Reading an antibody interface on 2-phospho-L-lactate guanylyltransferase, change by change

The target is 2-phospho-L-lactate guanylyltransferase from a Verrucomicrobiota bacterium, and the sequence may be only one domain of it: MGRHLTFDILPDGGGGYHARCRQADIFTQGETLDEVRKNVLEAVQGHFFDQPNDYFVNFQVAEERVRIPA
The binder is an antibody Fv, a heavy and a light variable domain, and it starts as: VH: EVQLVESGGGLVKPGGSLRLSCAASGFTFSDAFMNWVRQAPGKGLEWVGRILSKSYGAPTDYAAPVKGRFTISRDDSKNTLYLQMNSLKSEDTAVYYCTTSDAKLGSASALYYWGQGTLVTVSS VL: QSVLTQPPSVSGAPGQRVTISCTGSSSNLNDDNHVYWYQQLPGTAPKLIIYGNIRRPSGVPDRFSASKSGPSASLAITGLQAEDEADYYCQSADGSNPDISVFGTGTKVTVL

Computed backbone of the complex, before any changes:
Amino acid sequence: MGRHLTFDILPDGGGGYHARCRQADIFTQGETLDEVRKNVLEAVQGHFFDQPNDYFVNFQVAEERVRIPA
Amino acid sequence: EVQLVESGGGLVKPGGSLRLSCAASGFTFSDAFMNWVRQAPGKGLEWVGRILSKSYGAPTDYAAPVKGRFTISRDDSKNTLYLQMNSLKSEDTAVYYCTTSDAKLGSASALYYWGQGTLVTVSS
Amino acid sequence: QSVLTQPPSVSGAPGQRVTISCTGSSSNLNDDNHVYWYQQLPGTAPKLIIYGNIRRPSGVPDRFSASKSGPSASLAITGLQAEDEADYYCQSADGSNPDISVFGTGTKVTVL
């Protein structure tokens, strides 16, 4: 039985993203969604380095709002 | 070298207010997660609250005994952390420490650097 | 209020091994969150001596070691020295609300 983790991914206003785990004190960031997803997986592996298991990561991306100038 | 210097402690009557400051240097303050921890005389450590960096929206979290009475804020232009304490009670008497969380791997719980503390005494 | 329970005191002779337990409920201290340990020498601010359940910061002697299993963690001091006489605290994010941090009740180590 694997362990399930949920990361909330929010834009940081400067064009990048930050990620925060709901179940554990794990934080990371990236400039793109692909980068933040990669960094989340690395942070999970580092955080649980002494607990081998199957980890299932749910990425919950917050609403993105885009201003389109006139 | 990292330095955290608390100030603003003193004697205050119950129901009063006090604002503590923590001047930080030797690290990138704007990236740091900052915490307040207190220790009543002869007692153990008690976490008071924290504020994350502005890249996370600077959210705050508080221990139940202080929630609604204490407010943590930060001024990144001055490298300064604040604790506004309102409606003070005798049980708030303690040394208050400013401390940083270890941001490696994004952990907010590891308290790697500590100030010397500032004493707050709440007494009639 | 959530708290991590530690024995109030432990003692040992120089050169001996002492251990300090840190126990929470399964909802307070779980497998998801790390346990951290702090040493507080008399009259000083606390110092981080264990992070990430088992890791030592640079400068902390290897006679300090730690473990974590279920709702329990343990700090061990081997080769006990007079300078180890201090108060020791465990700390973790709360298992049911990881935005909250919780300290242990503290343990005084006495060197006989």

Residues are numbered sequentially along each chain shown. The structures are computed models, and every verdict on binding is a prediction drawn from those modelled interfaces; nothing here is measured.

In the starting model, the heavy chain gathers around target F27, a strand residue. F33 in CDR-H1, L52 and Y56 in CDR-H2 and A108 in CDR-H3 all pack against it. S107, A108 and S109 hydrogen-bond to target D25 in the neighboring loop. The light chain covers the other side: D31 and D32 in CDR-L1 form salt bridges with target R3, H34 contacts target H47, I54 and R55 in CDR-L2 pack on target F49, and D99 in CDR-L3 pairs with target R20. One awkward feature is heavy R50, which sits close to R20 with the same positive charge.

The first variant carries two changes, F to L at heavy position 33 and D to E at light position 99. With both in place, the binder is predicted to underperform the best design so far, which stays as it was. Before the changes, heavy F33 packs on target F27 and light D99 forms a salt bridge with target R20. Afterwards, the model cannot place either new side chain reliably. E keeps the negative charge of D, while L gives up an aromatic ring facing another aromatic, but the pair alone cannot say which change costs more.

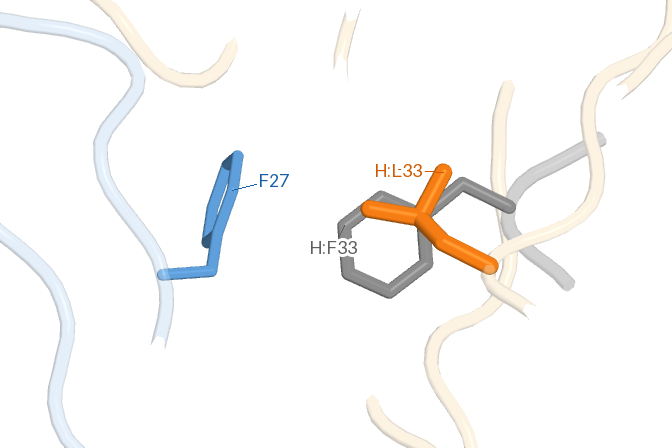
The F to L change at heavy position 33, shown with target F27: old side chain gray, new one orange, target blue. The close-ups each come from a single predicted structure, whose polar contacts are dashed; only those that persist from model to model count as bonds in the text.

The next variant changes R to S at light position 55, in CDR-L2. The verdict is neutral for predicted binding, so the best design so far is kept. R55 packs on target F49, whereas the small S55 has no lasting contact with the target. Light N33 also loses its hydrogen bond to the backbone of target D25. The likely inference is that the R55 packing contributes little.

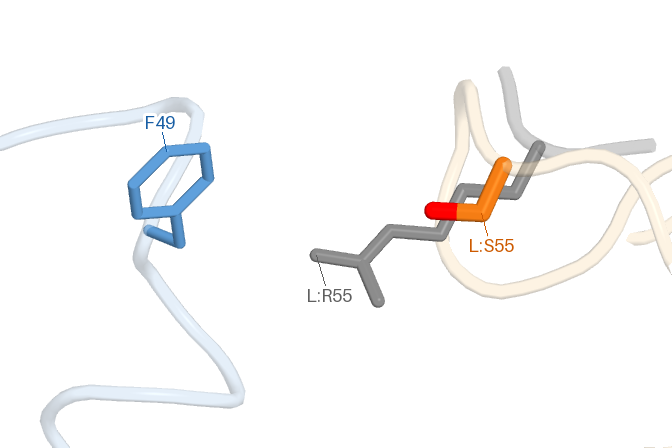
The R to S change at light position 55, shown with target F49.

Now D becomes G at light position 99, in CDR-L3. Predicted affinity stays flat, and the best design so far is unchanged. G has no side chain to carry a charge, so the salt bridge with target R20 disappears. Elsewhere, heavy R50 gains a salt bridge with target D25, and light N33 packs on target A24. These gains may offset the loss.

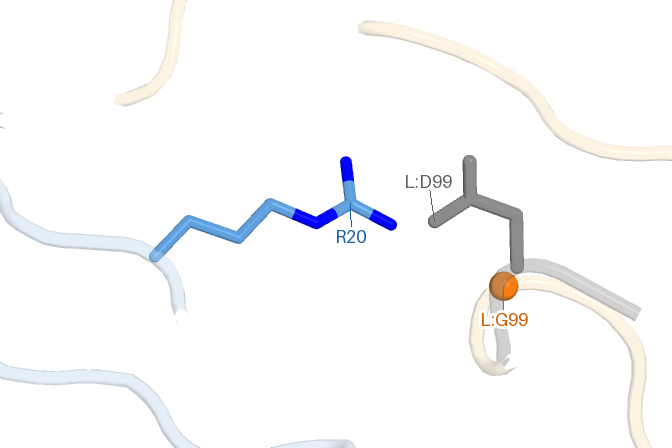
The D to G change at light position 99, shown with target R20.

The next variant changes S to N at heavy position 107, in CDR-H3. With N107 in place, the binder is predicted to match the best design so far, which is retained. S107 hydrogen-bonds to target D25, but N107 makes no stable contact, and light N33 again loses its bond to the D25 backbone. In exchange, heavy R50 forms a salt bridge with D25 and light I54 packs on target D50. Heavy A108 and S109 still hold D25, which may be why losing one polar contact matters little.

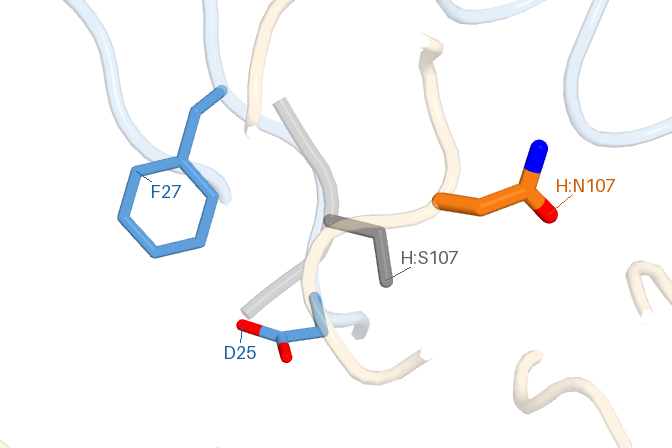
The S to N change at heavy position 107, shown with target D25 and F27.

At light position 32, in CDR-L1, D is changed to E. The change is predicted to be neutral for binding, and the best design so far stands. E32 keeps the salt bridge with target R3 and the hydrogen bond from its own backbone to target H47, and it adds packing on target F48. Since D and E carry the same charge, a similar result is chemically reasonable.

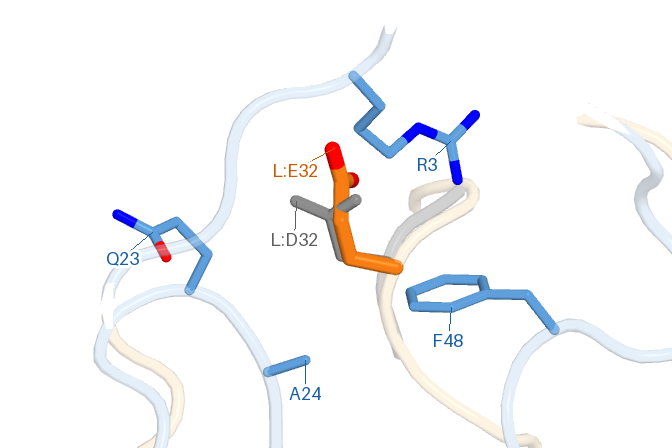
The D to E change at light position 32, shown with target R3, Q23, A24 and F48.

The next variant combines F to M at heavy position 33 with L to V at heavy position 105, in CDR-H3. Predicted affinity goes down by a wide margin, and the best design so far remains. F33 packs on target F27, while L105 only grazes it. Neither replacement can be positioned with confidence, so there are no new contacts to interpret. M is flexible and not aromatic, which may suit F27 less well, but the two changes are not separated here.

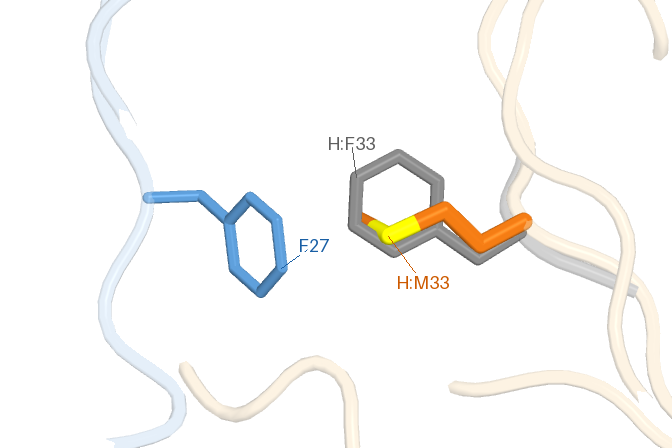
The F to M change at heavy position 33, with the variant laid onto the earlier design's pose and target F27 drawn.

At heavy position 56, in CDR-H2, Y is changed to I. With I56 in place, the binder is predicted to match the best design so far, which is not replaced. Y56 packs on target H18 and F27, and its side chain hydrogen-bonds to the backbone of target T28. I56 keeps H18, picks up target Q29, and loses the rest. Heavy R50 now packs on F27 and pairs with D25, while heavy S55 hydrogen-bonds to Q29. These neighbors may make up for the lost tyrosine contacts.

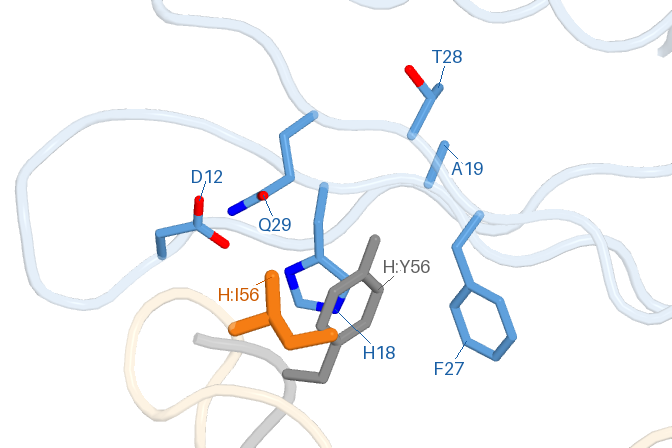
The Y to I change at heavy position 56, shown with target D12, H18, A19, F27, T28 and Q29.

The next variant changes H to N at light position 34, in CDR-L1. The change is predicted to be stabilizing for binding, and this variant becomes the best design so far. H34 packs on target H47 and hydrogen-bonds to its backbone. N34 keeps both contacts and adds another hydrogen bond to H47, although light N33 loses its bond to the D25 backbone. A compact polar side chain seems to suit this spot.

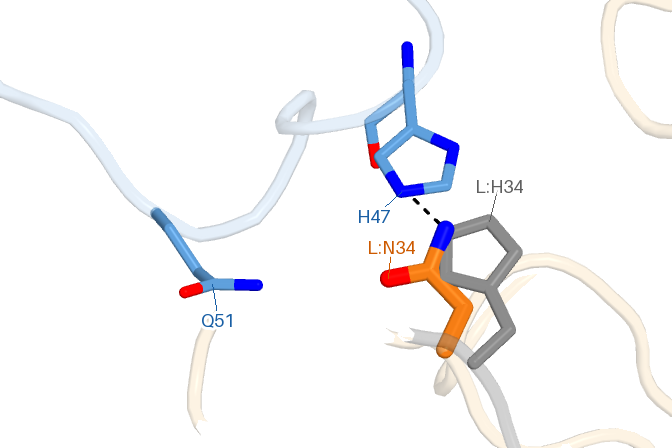
The H to N change at light position 34, shown with target H47 and Q51.

Two changes in CDR-H2 come next, R to M at heavy position 50 and Y to R at heavy position 56. Predicted affinity goes down, and the best design so far, with N34, is kept. M50 touches target F27 only lightly, just as R50 does. R56, however, loses all the contacts of Y56, which are packing on target H18, R20 and F27 and a hydrogen bond to the T28 backbone. Heavy S109 also loses its backbone hydrogen bond to D25. A positive charge at position 56 may fit poorly near R20, but the effect of M50 is not isolated.

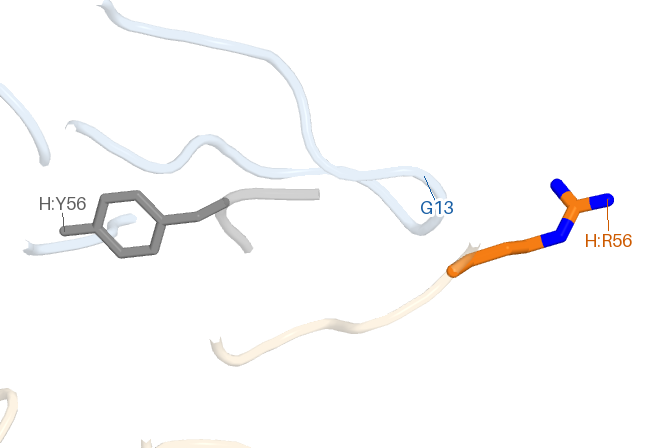
The Y to R change at heavy position 56, with the old binder laid onto the new pose and target G13 drawn.

Light position 55 is changed again, this time from R to T. With T55 in place, the binder is predicted to match the best design so far, which stays. T55, like S55 before it, makes no lasting contact, so the packing on target F49 is gone; light D32 also stops packing on target Q23. This again suggests that the R55 contact is dispensable.

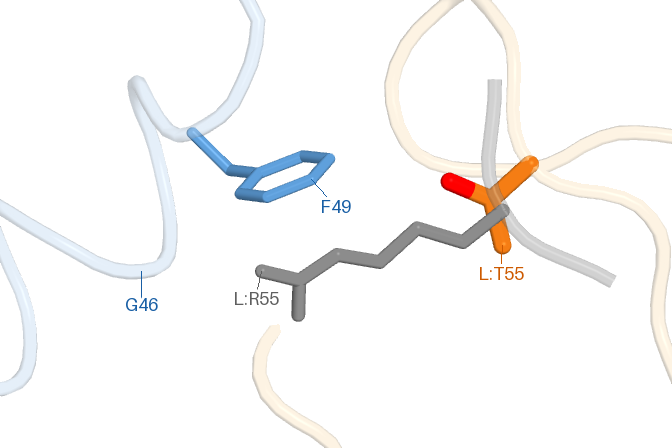
The R to T change at light position 55, shown with target G46 and F49.

At heavy position 55, in CDR-H2, S is changed to G. The change is predicted to be neutral for binding, and the best design so far is unchanged. S55 uses its backbone, not its side chain, to hydrogen-bond to target H18, and G55 makes the same bond. Removing a side chain that was not making the contact plausibly costs little.

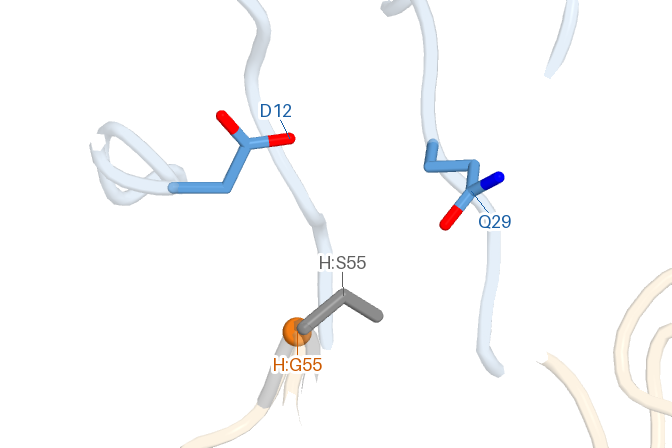
The S to G change at heavy position 55, shown with target D12 and Q29.

The next variant changes N to A at light position 34. Predicted affinity goes down, so N34 stays in the best design so far. Both side-chain hydrogen bonds to target H47 vanish, and A34 has only slight contact with that residue. A cannot form side-chain hydrogen bonds, which likely explains the drop.

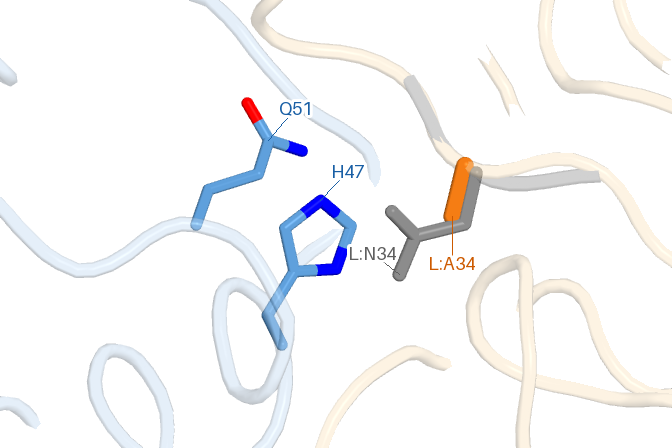
The N to A change at light position 34, shown with target H47 and Q51.

The same position is then changed from N to W. With W34 in place, the binder is predicted to underperform the best design so far by a wide margin, and N34 is retained. The model gives no dependable placement for W34, so its contacts cannot be read. A side chain this large may simply not fit where N does.

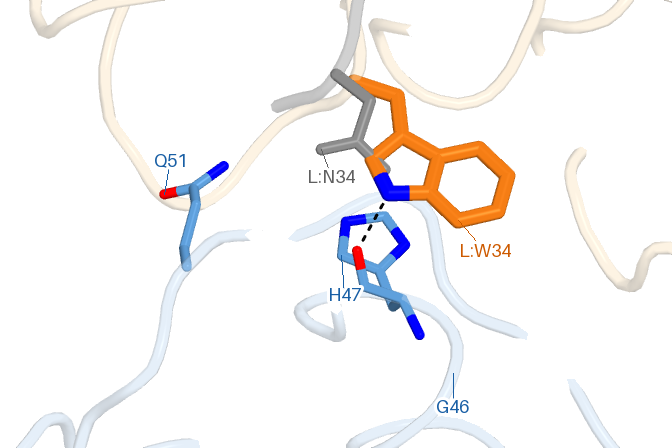
The N to W change at light position 34, shown with target G46, H47 and Q51.

F to L at heavy position 33 now appears alone. The change is predicted to be strongly destabilizing for binding, and the best design so far keeps F33. Its packing on target F27 is the contact at stake, and L33 has no reliable placement. L is greasy but not aromatic, so greasiness alone does not seem to be enough here.

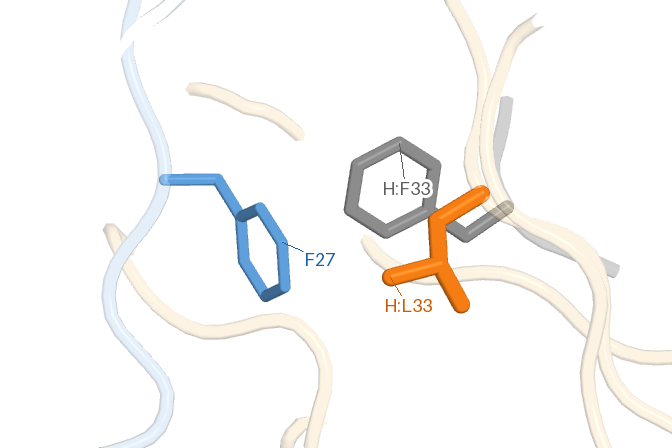
The F to L change at heavy position 33 on its own, shown with target F27.

The next variant pairs A to L at heavy position 103, in CDR-H3, with D to L at light position 32. Predicted affinity goes up, and both changes are carried forward in the new best design so far. L32 gives up the salt bridge with target R3 but packs on R3, Q23 and F48, and its backbone still bonds to H47. Heavy L103 has no steady contact with the target. Nearby, heavy Y56 hydrogen-bonds to the A19 backbone, and the backbones of heavy G106 and target F27 bond to each other. The greasy packing of L32 is a plausible source of the gain, but the two changes are not tested apart.

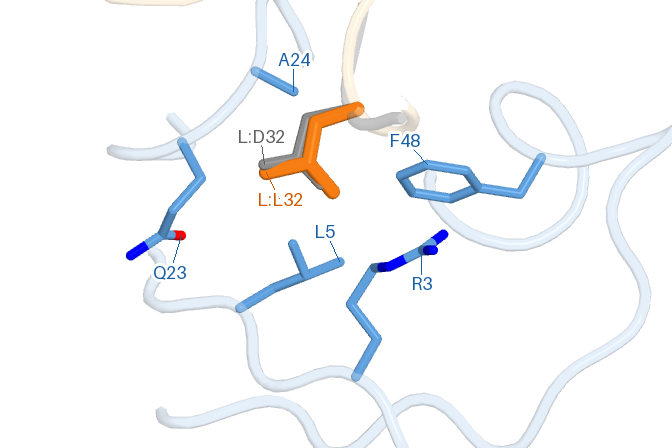
The D to L change at light position 32, shown with target R3, L5, Q23, A24 and F48.

At heavy position 106, in CDR-H3, G is changed to R. With R106 in place, the binder is predicted to outperform the best design so far and takes its place. The backbone bond to target F27 remains, and the new side chain packs on F27 and A43 and forms a salt bridge with target E42. Heavy Y56 also packs on R20, and heavy R50 no longer crowds R20 with like charge, though light A93 loses its packing on D25. The opposite charges of R106 and E42 offer a simple likely reason.

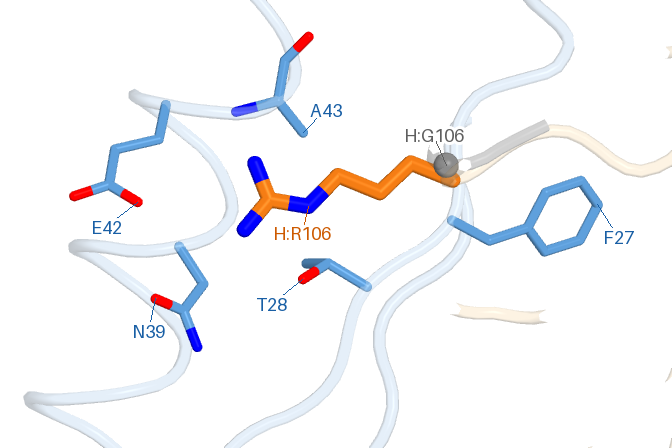
The G to R change at heavy position 106, shown with target F27, T28, N39, E42 and A43.

This variant is the overall best, predicted to bind far better than the start, with a modelled interface of moderate confidence. It carries L103 and R106 in the heavy chain and L32 and N34 in the light chain: VH: EVQLVESGGGLVKPGGSLRLSCAASGFTFSDAFMNWVRQAPGKGLEWVGRILSKSYGAPTDYAAPVKGRFTISRDDSKNTLYLQMNSLKSEDTAVYYCTTSDLKLRSASALYYWGQGTLVTVSS VL: QSVLTQPPSVSGAPGQRVTISCTGSSSNLNDLNNVYWYQQLPGTAPKLIIYGNIRRPSGVPDRFSASKSGPSASLAITGLQAEDEADYYCQSADGSNPDISVFGTGTKVTVL

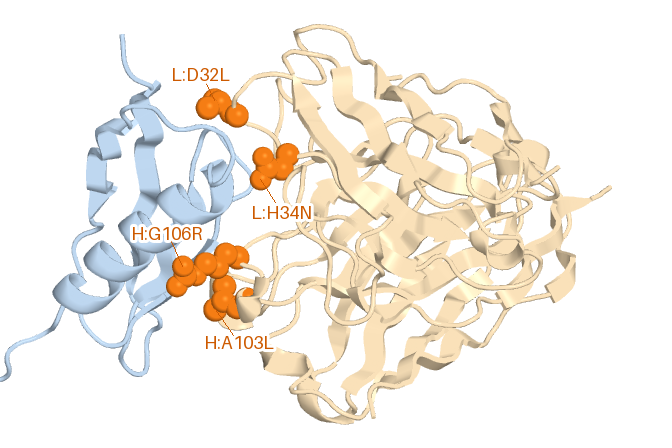
The whole final complex, with the target pale blue, the binder pale orange, and side chains that differ from the start as orange spheres.

What does this target want from a binder? The predictions most clearly favor an aromatic F at heavy position 33 against target F27: L alone is strongly unfavorable, and M also does badly, though only in company with another change. Light position 34 favors a small polar side chain that can hydrogen-bond to H47; N does better than H, A loses the bonds, and W is much worse. At heavy position 106, a positive side chain that can reach E42 is favored over G. Light position 32 tolerates either acid, and L looks promising, although its gain came together with heavy L103. Other positions are more forgiving. Light position 55 accepts S or T, heavy position 55 accepts G, heavy position 107 accepts N, and light position 99 accepts G despite the lost salt bridge. Heavy position 56 accepts I, but R there is best avoided, with the caution that it was tried only alongside M50.